# Fitting a minibinder to a PIN domain

The binder covers a patch on a PIN domain-containing protein formed by two helical stretches and their adjoining loops. The patch mixes nonpolar side chains with polar and charged ones, and the binder, a chain of 71 residues, meets it mainly with its first, third and fourth helices. All structures and outcomes here are computed, with each design judged at its modelled interface, and nothing is measured.

Target sequence: MILHHLVLDAPTLVALSGNRQVSALIHRANFETETRLWVPALSVLEAERELLGITEHVGQLDVMHTVDLDYPAVLAVAQLSRDGVPPGIGAAIHAARHLPEWGADALIATVAPKAYEERGLPVLDLNR

Starting binder sequence: RLMYEIFLDVLARFLRRGDTDLERIRAAAIREVERKVPEDPEEIERVVRLFVGQNAFLLEDPEFVEEIKRR

The two are predicted to dock like this:
Amino acid sequence: MILHHLVLDAPTLVALSGNRQVSALIHRANFETETRLWVPALSVLEAERELLGITEHVGQLDVMHTVDLDYPAVLAVAQLSRDGVPPGIGAAIHAARHLPEWGADALIATVAPKAYEERGLPVLDLNR
Amino acid sequence: RLMYEIFLDVLARFLRRGDTDLERIRAAAIREVERKVPEDPEEIERVVRLFVGQNAFLLEDPEFVEEIKRR
Repeated sequence: MILHHLVLDAPTLVALSGNRQVSALIHRANFETETRLWVPALSVLEAERELLGITEHVGQLDVMHTVDLDYPAVLAVAQLSRDGVPPGIGAAIHAARHLPEWGADALIATVAPKAYEERGLPVLDLNR
Repeated sequence: RLMYEIFLDVLARFLRRGDTDLERIRAAAIREVERKVPEDPEEIERVVRLFVGQNAFLLEDPEFVEEIKRR
């Protein structure tokens, strides 16, 4: 069985409630064991700052697999932040490149695909 | 995880009756979660509203509806 590894960023977590494509993705992950959703802890916190209740919402969904904020992630996010990349997006970039369980082949599933232009990362654009 | 499971059970009962009124579903889900979960009522209401928003578009999908009704 092949697993598709999708990393959700902060803008996409804000869109969990009220976006058709994000809703469909969550539903598909609940049914299809071939899809795994990853949520970086820092992306969850940044989403909570924008929409109160996101931490409780995400915590109620078994399909969501949290990526802890370790020190290498802190360093990567800090460097990206100096270049103007918000932490909730920078955490997704780092997670997509460095999660050990599935190698380097993750997709960033996002409602904000422009944030990843010219970074050489595979992106699933949830606006389509 | 307990709150979302309760929400889905309430949603299943409404869908079996053919009732997709989001306001009625939300109100019923809030009551049921409040009865079963020792959590702040404001927090329960907030998260149940997010559960409704997460699933609202899926009520148009017959496969989703049938899957939920089987709970």

Each variant is built on the baseline, the best design so far, and compared with it.

## The rim of the interface

Should Arg46→Thr and Glu67→His be adopted, the target is predicted to be held more tightly. In the binder's third helix, Arg46 lies against target Leu52 and Gly53, while the shorter threonine touches only Leu52. In the fourth helix, histidine keeps the glutamate's contact with target Phe31. Binder Arg1 also comes to rest on target Gln60. Removing charges beside nonpolar residues may help, but neither swap is tested alone. Both enter the baseline.

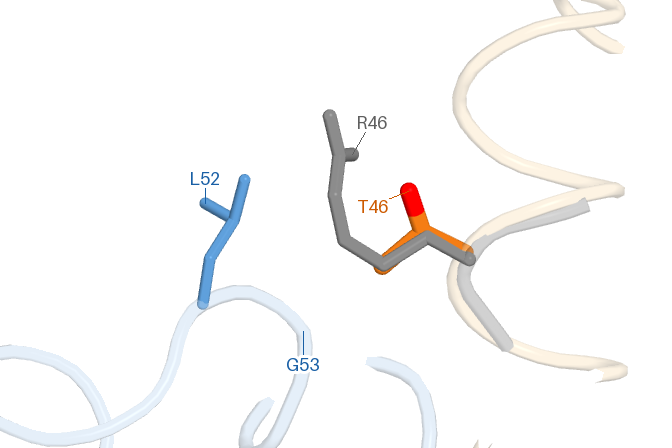
Arg46→Thr near target Leu52 and Gly53, with the old side chain gray, the new one orange and target residues blue. Dashes in these pictures mark polar contacts in a single prediction; some don't hold up in repeat predictions, and the text doesn't count them.

It seems from the prediction that the variant with Phe57→Asp and His67→Arg binds far less strongly than the baseline. Binder Phe57, in the third helix, covers target Gly18, Asn19 and Arg20, and binder His67 meets target Phe31. Both rings give way to charged groups, and no reliable bound arrangement emerges, so the cost cannot be assigned to either. Both swaps are dropped.

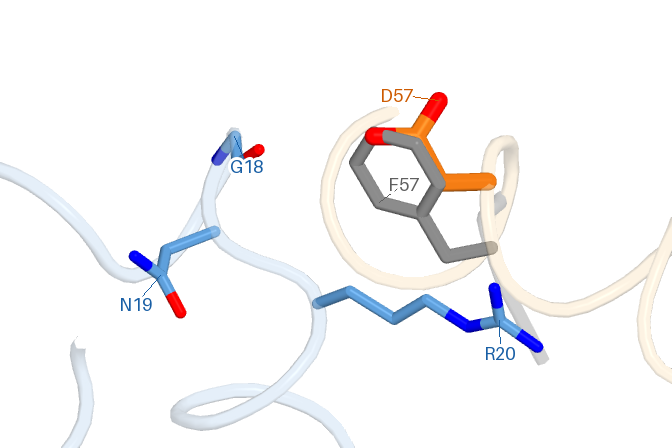
Phe57→Asp beside target Gly18, Asn19 and Arg20.

For Arg1→Gly, the computed binding outlook is likely positive. At the binder's N-terminus, arginine forms a salt bridge with target Asp62 and a backbone hydrogen bond to target Gln60. Glycine gives up the salt bridge but bonds backbone to backbone with Gln60 and adds a backbone hydrogen bond to Asp62. Its flexibility may let the chain end settle closer, outweighing an exposed ion pair. Gly1 joins the baseline.

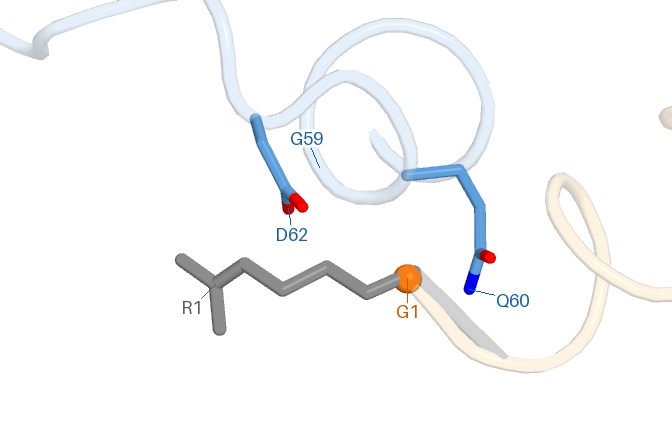
Arg1→Gly near target Gly59, Gln60 and Asp62.

## Around target His57, Gln60 and Leu61

If the binder undergoes Tyr4→Thr, its complex with the target is expected to form much less readily. Tyr4, in the first helix, makes a backbone hydrogen bond to target Gln60 and packs against that residue and target Leu61. With threonine the binder has no dependable placement, perhaps because so short a side chain cannot fill the ring's space. Tyr4 stays.

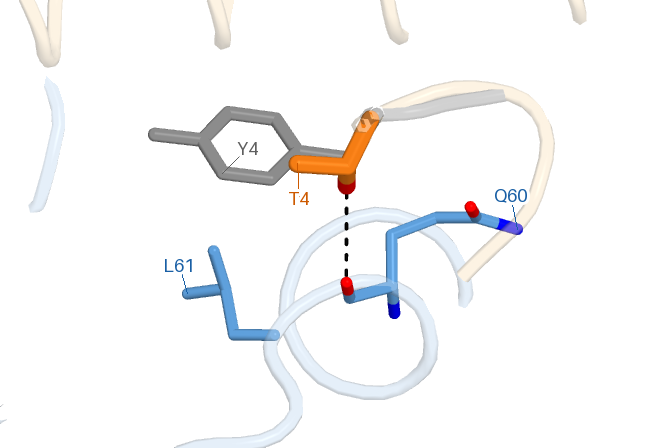
Tyr4→Thr beside target Gln60 and Leu61.

Gln54→Tyr probably impairs binding severely, according to the model. From the third helix, binder Gln54 hydrogen bonds to target His57, makes a backbone hydrogen bond with target Ser23 and touches target Leu61. The variant's position on the target is uncertain. A rigid ring plausibly crowds this site and cannot reproduce the amide's bonding geometry, and the baseline keeps glutamine.

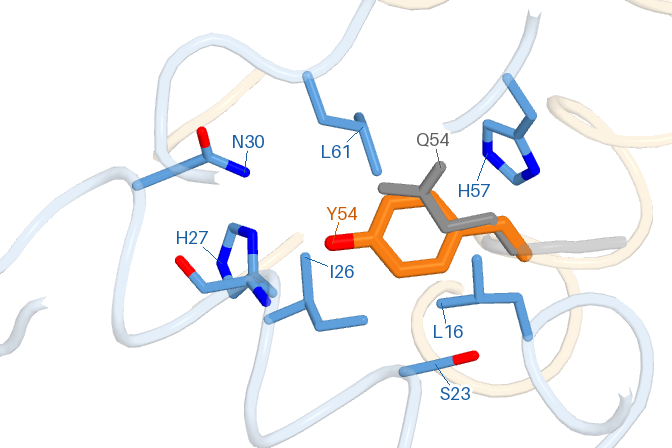
Gln54→Tyr among target residues including Leu16, Ser23, His57 and Leu61.

Should Glu43→Ala and Phe51→Gln be adopted, the modelled hold on the target will be much weaker. Both sit in the binder's third helix. Alanine removes a negative charge near target Glu56 but also loses contact with it. Phe51 spans target His57 and Gln60, whereas glutamine reaches only His57. Binder Val47 leaves target His57, although binder Leu50 and Gln54 gain contacts. Lost packing may outweigh any relief of repulsion, but the swaps are not separated. Neither is kept.

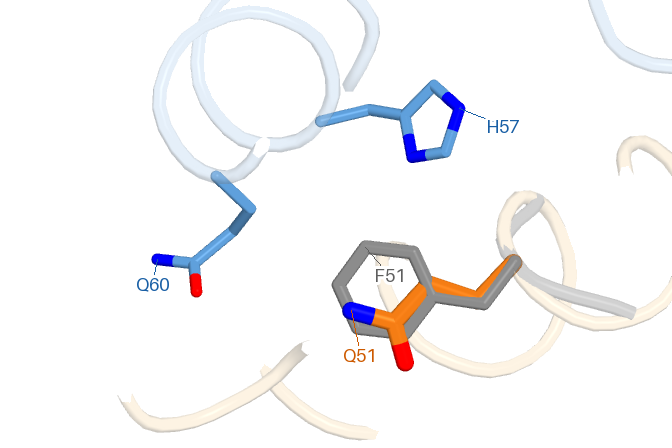
Phe51→Gln beside target His57 and Gln60.

## Along the binder's third helix

The Leu58→Lys variant appears, in the prediction, to bind far less strongly than the baseline. Binder Leu58 rests on the target helix at Ser23 and His27, and with lysine no convincing complex is found. Burying a charge on this nonpolar contact, not far from target Arg20, is a possible cause. Leucine remains.

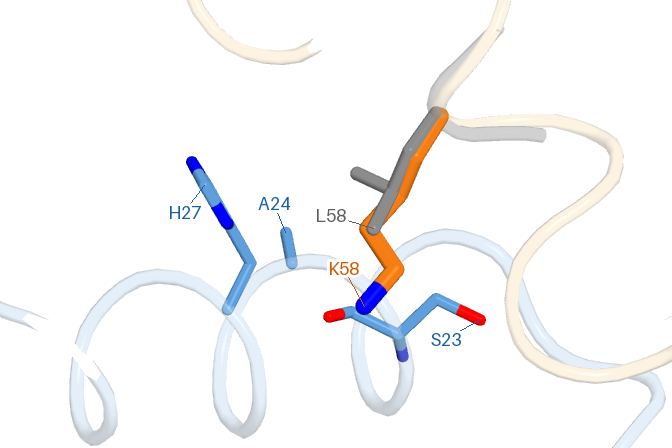
Leu58→Lys laid onto the earlier design's pose, near target Ser23, Ala24 and His27.

With Gly53→Asn and Phe57→Ser, the predicted binding outlook is strongly negative. Binder Gly53 only grazes target Ser17, Gly18 and Ser23, and asparagine now presses on Ser17. Serine contacts target Arg20, with a backbone hydrogen bond, but abandons Gly18 and Asn19. Despite some new contacts elsewhere, binder Gln54 loses target Leu61 and binder Thr46 loses target Leu52. The added side chain may shift the helix, or serine may cover too little. The pair is set aside.

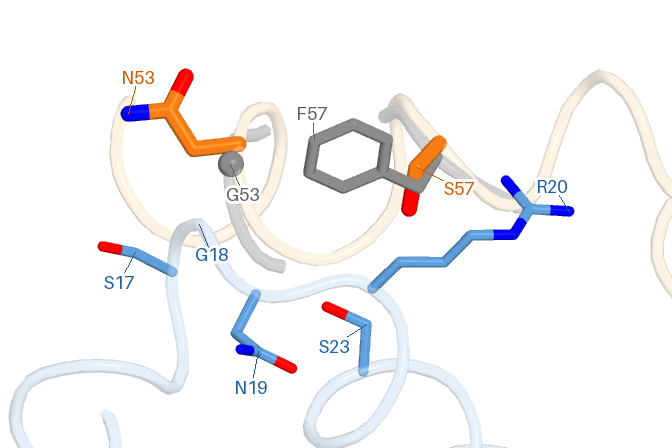
Gly53→Asn and Phe57→Ser near target Ser17, Gly18, Asn19, Arg20 and Ser23.

If the binder undergoes Leu50→Phe, the modelled complex forms much less readily. Binder Leu50 fits against target Ser17, Gly53 and His57. The ring keeps the latter two and trades Ser17 for target Leu51 and Leu52. Meanwhile binder Thr46 and Val47 lose packing contacts, and binder Leu2 loses a backbone hydrogen bond to target Gln60. The extra bulk seems to displace its neighbours, and Leu50 is retained.

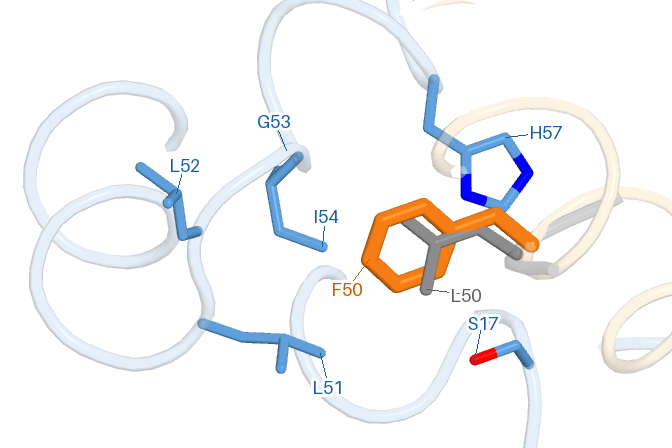
Leu50→Phe among target residues including Ser17, Leu51, Leu52, Gly53 and His57.

Glu60→Asp probably makes no real difference to predicted binding. Binder Glu60, in the loop after the third helix, forms a salt bridge with target Arg20, and the shorter acid does the same. Nearby contacts rearrange with no net benefit, suggesting that either length suits this spot. The baseline keeps glutamate.

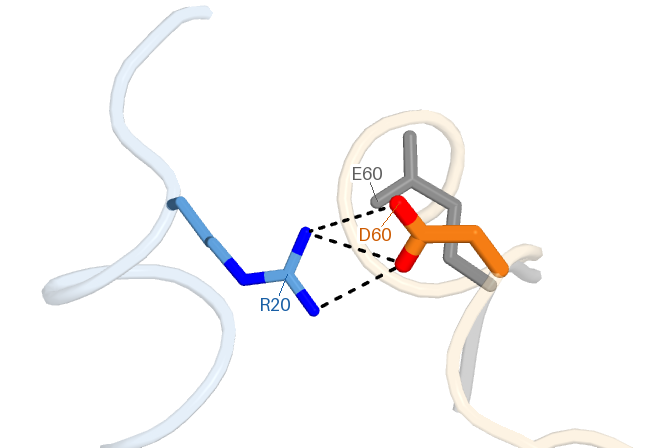
Glu60→Asp beside target Arg20.

Should Phe57→Pro be adopted, the target is expected to be held more tightly. Proline gives up target Asn19 but still packs on target Gly18 and Arg20, and adds a backbone hydrogen bond to Arg20. Binder Gly53 now bonds backbone to backbone with target Gly18, binder Leu58 reaches target Ala24 and binder His67 meets target His27, while binder Leu50 leaves target Ser17. A compact, rigid, nonpolar ring near the helix end may let the backbones approach. Small size alone may not suffice, since the aspartate and serine variants fare poorly, though each carries another swap. Pro57 enters the baseline.

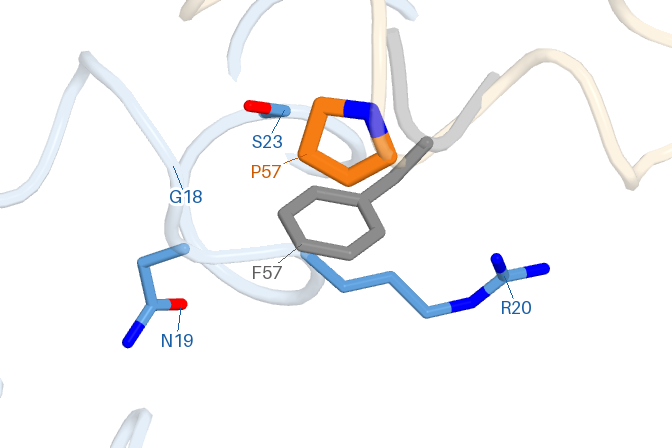
Phe57→Pro near target Gly18, Asn19, Arg20 and Ser23.

## Across the helical bundle

It seems that the variant with Tyr4→Asn and Val47→Tyr binds, as modelled, far less strongly than the baseline. Asparagine keeps the contacts with target Gln60 but does not reach target Leu61. In the third helix, Val47 touches target Glu56 and His57, whereas the larger tyrosine lies on target Gly53 and Glu56. Binder Gln54 also loses target Leu16. A gap at one position and crowding at the other could both contribute. Neither swap is carried forward.

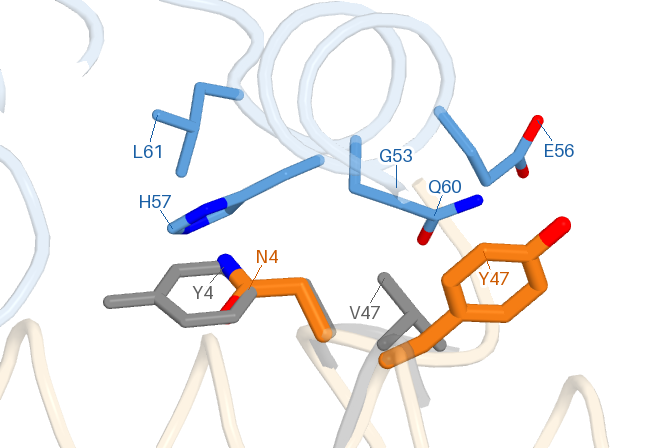
Tyr4→Asn and Val47→Tyr near target Gly53, Glu56, His57, Gln60 and Leu61.

For Glu45→Arg, the computed binding outlook is likely neutral. Although this position lies in the binder's third helix, neither side chain makes a lasting contact with the target, which presumably explains why reversing the charge matters little. The baseline is unchanged.

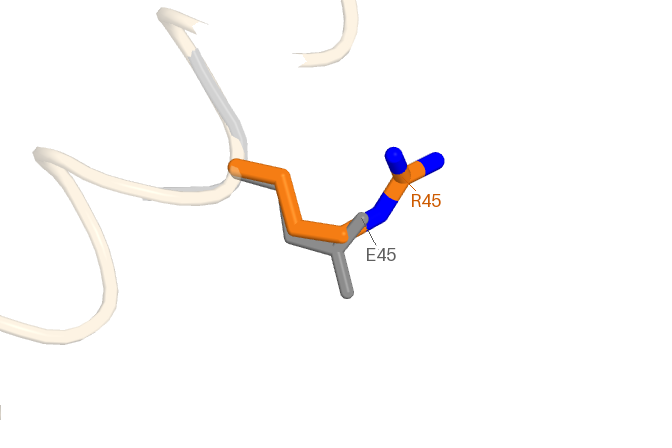
Glu45→Arg, with no target residue close enough to be drawn.

If the binder undergoes Tyr4→Met, the complex is predicted to form much less readily. Methionine preserves the backbone hydrogen bond and packing at target Gln60 but, like asparagine, misses target Leu61. Binder Gln54 loses target Leu16 and Leu61, and binder Val47 loses target His57, while binder Pro57 gains target Ser23. Together with the threonine result, this suggests that the ring's shape supports the surrounding contacts in a way that greasiness alone cannot. Tyrosine stays.

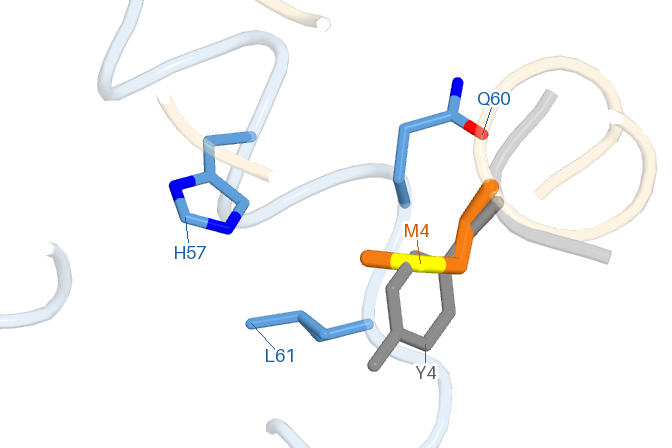
Tyr4→Met near target His57, Gln60 and Leu61.

Combining Leu50→Lys with Phe64→Asn probably impairs modelled binding heavily. Binder Leu50 now sits against target Leu51, Gly53 and His57, and Phe64, in the fourth helix, packs on target His27. With both nonpolar side chains replaced, the binder cannot be placed with confidence. A buried charge, a lost ring or both could be responsible, and the swaps are discarded.

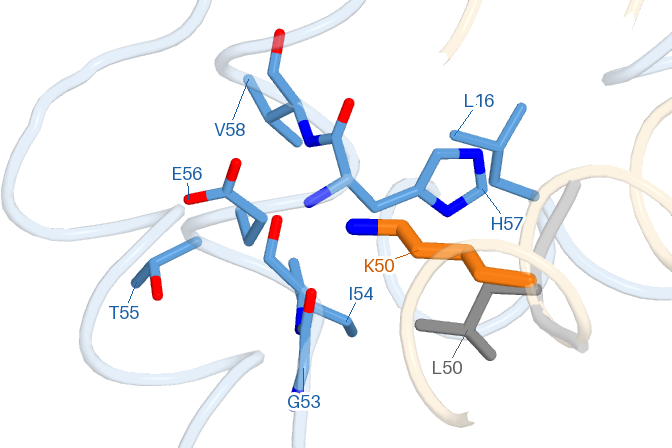
Leu50→Lys laid onto the earlier design's pose, near target residues including Leu16, Gly53, Ile54 and His57.

Should Glu23→Asp be adopted, the target is expected to be held about equally tightly. This position in the binder's second helix has no stable contact with the target as either acid, and the charge is conserved. The baseline keeps glutamate.

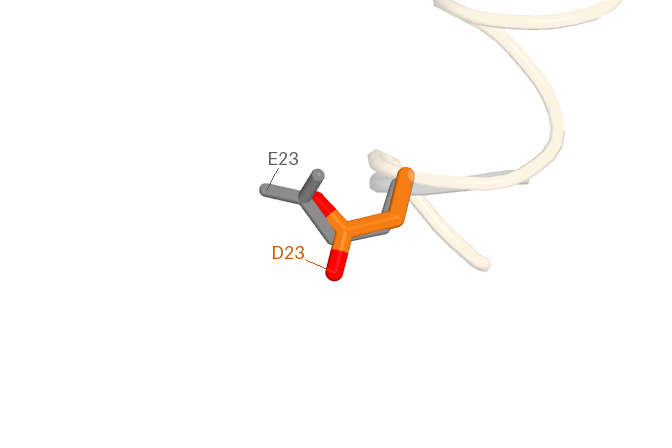
Glu23→Asp, with no target residue near enough to be shown.

## What this target favors

The best design carries Arg1→Gly, Arg46→Thr, Phe57→Pro and Glu67→His. Its modelled interface is confident, and it is predicted to bind far better than the starting binder.

Final binder sequence: GLMYEIFLDVLARFLRRGDTDLERIRAAAIREVERKVPEDPEEIETVVRLFVGQNAPLLEDPEFVEHIKRR

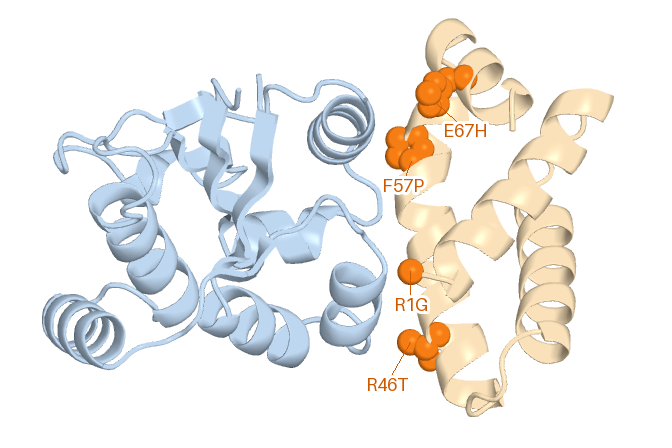
The whole final complex, with the target pale blue, the binder pale orange and side chains that differ from the start as orange spheres.

The predictions favor a closely fitted centre around target His57, Gln60 and Leu61. On the binder, that means an aromatic ring at position 4, a slender hydrogen-bonding amide at 54, and leucine at both 50 and 58, the latter facing target Ser23 and His27. Binder Val47, Phe51, Gly53 and Phe64 also look worth keeping, though each is changed only alongside another swap.

At the edges, the predictions favor backbone hydrogen bonds, with binder Gly1 against target Gln60 and Asp62, and binder Pro57 beside target Gly18 and Arg20. Binder Thr46 and His67 are favored as a pair, while the swaps tried at binder positions 23, 45 and 60 matter little. The changes to avoid are removing the ring at binder position 4, putting aromatic bulk at 50 or 54, and placing charge on a nonpolar contact such as 58.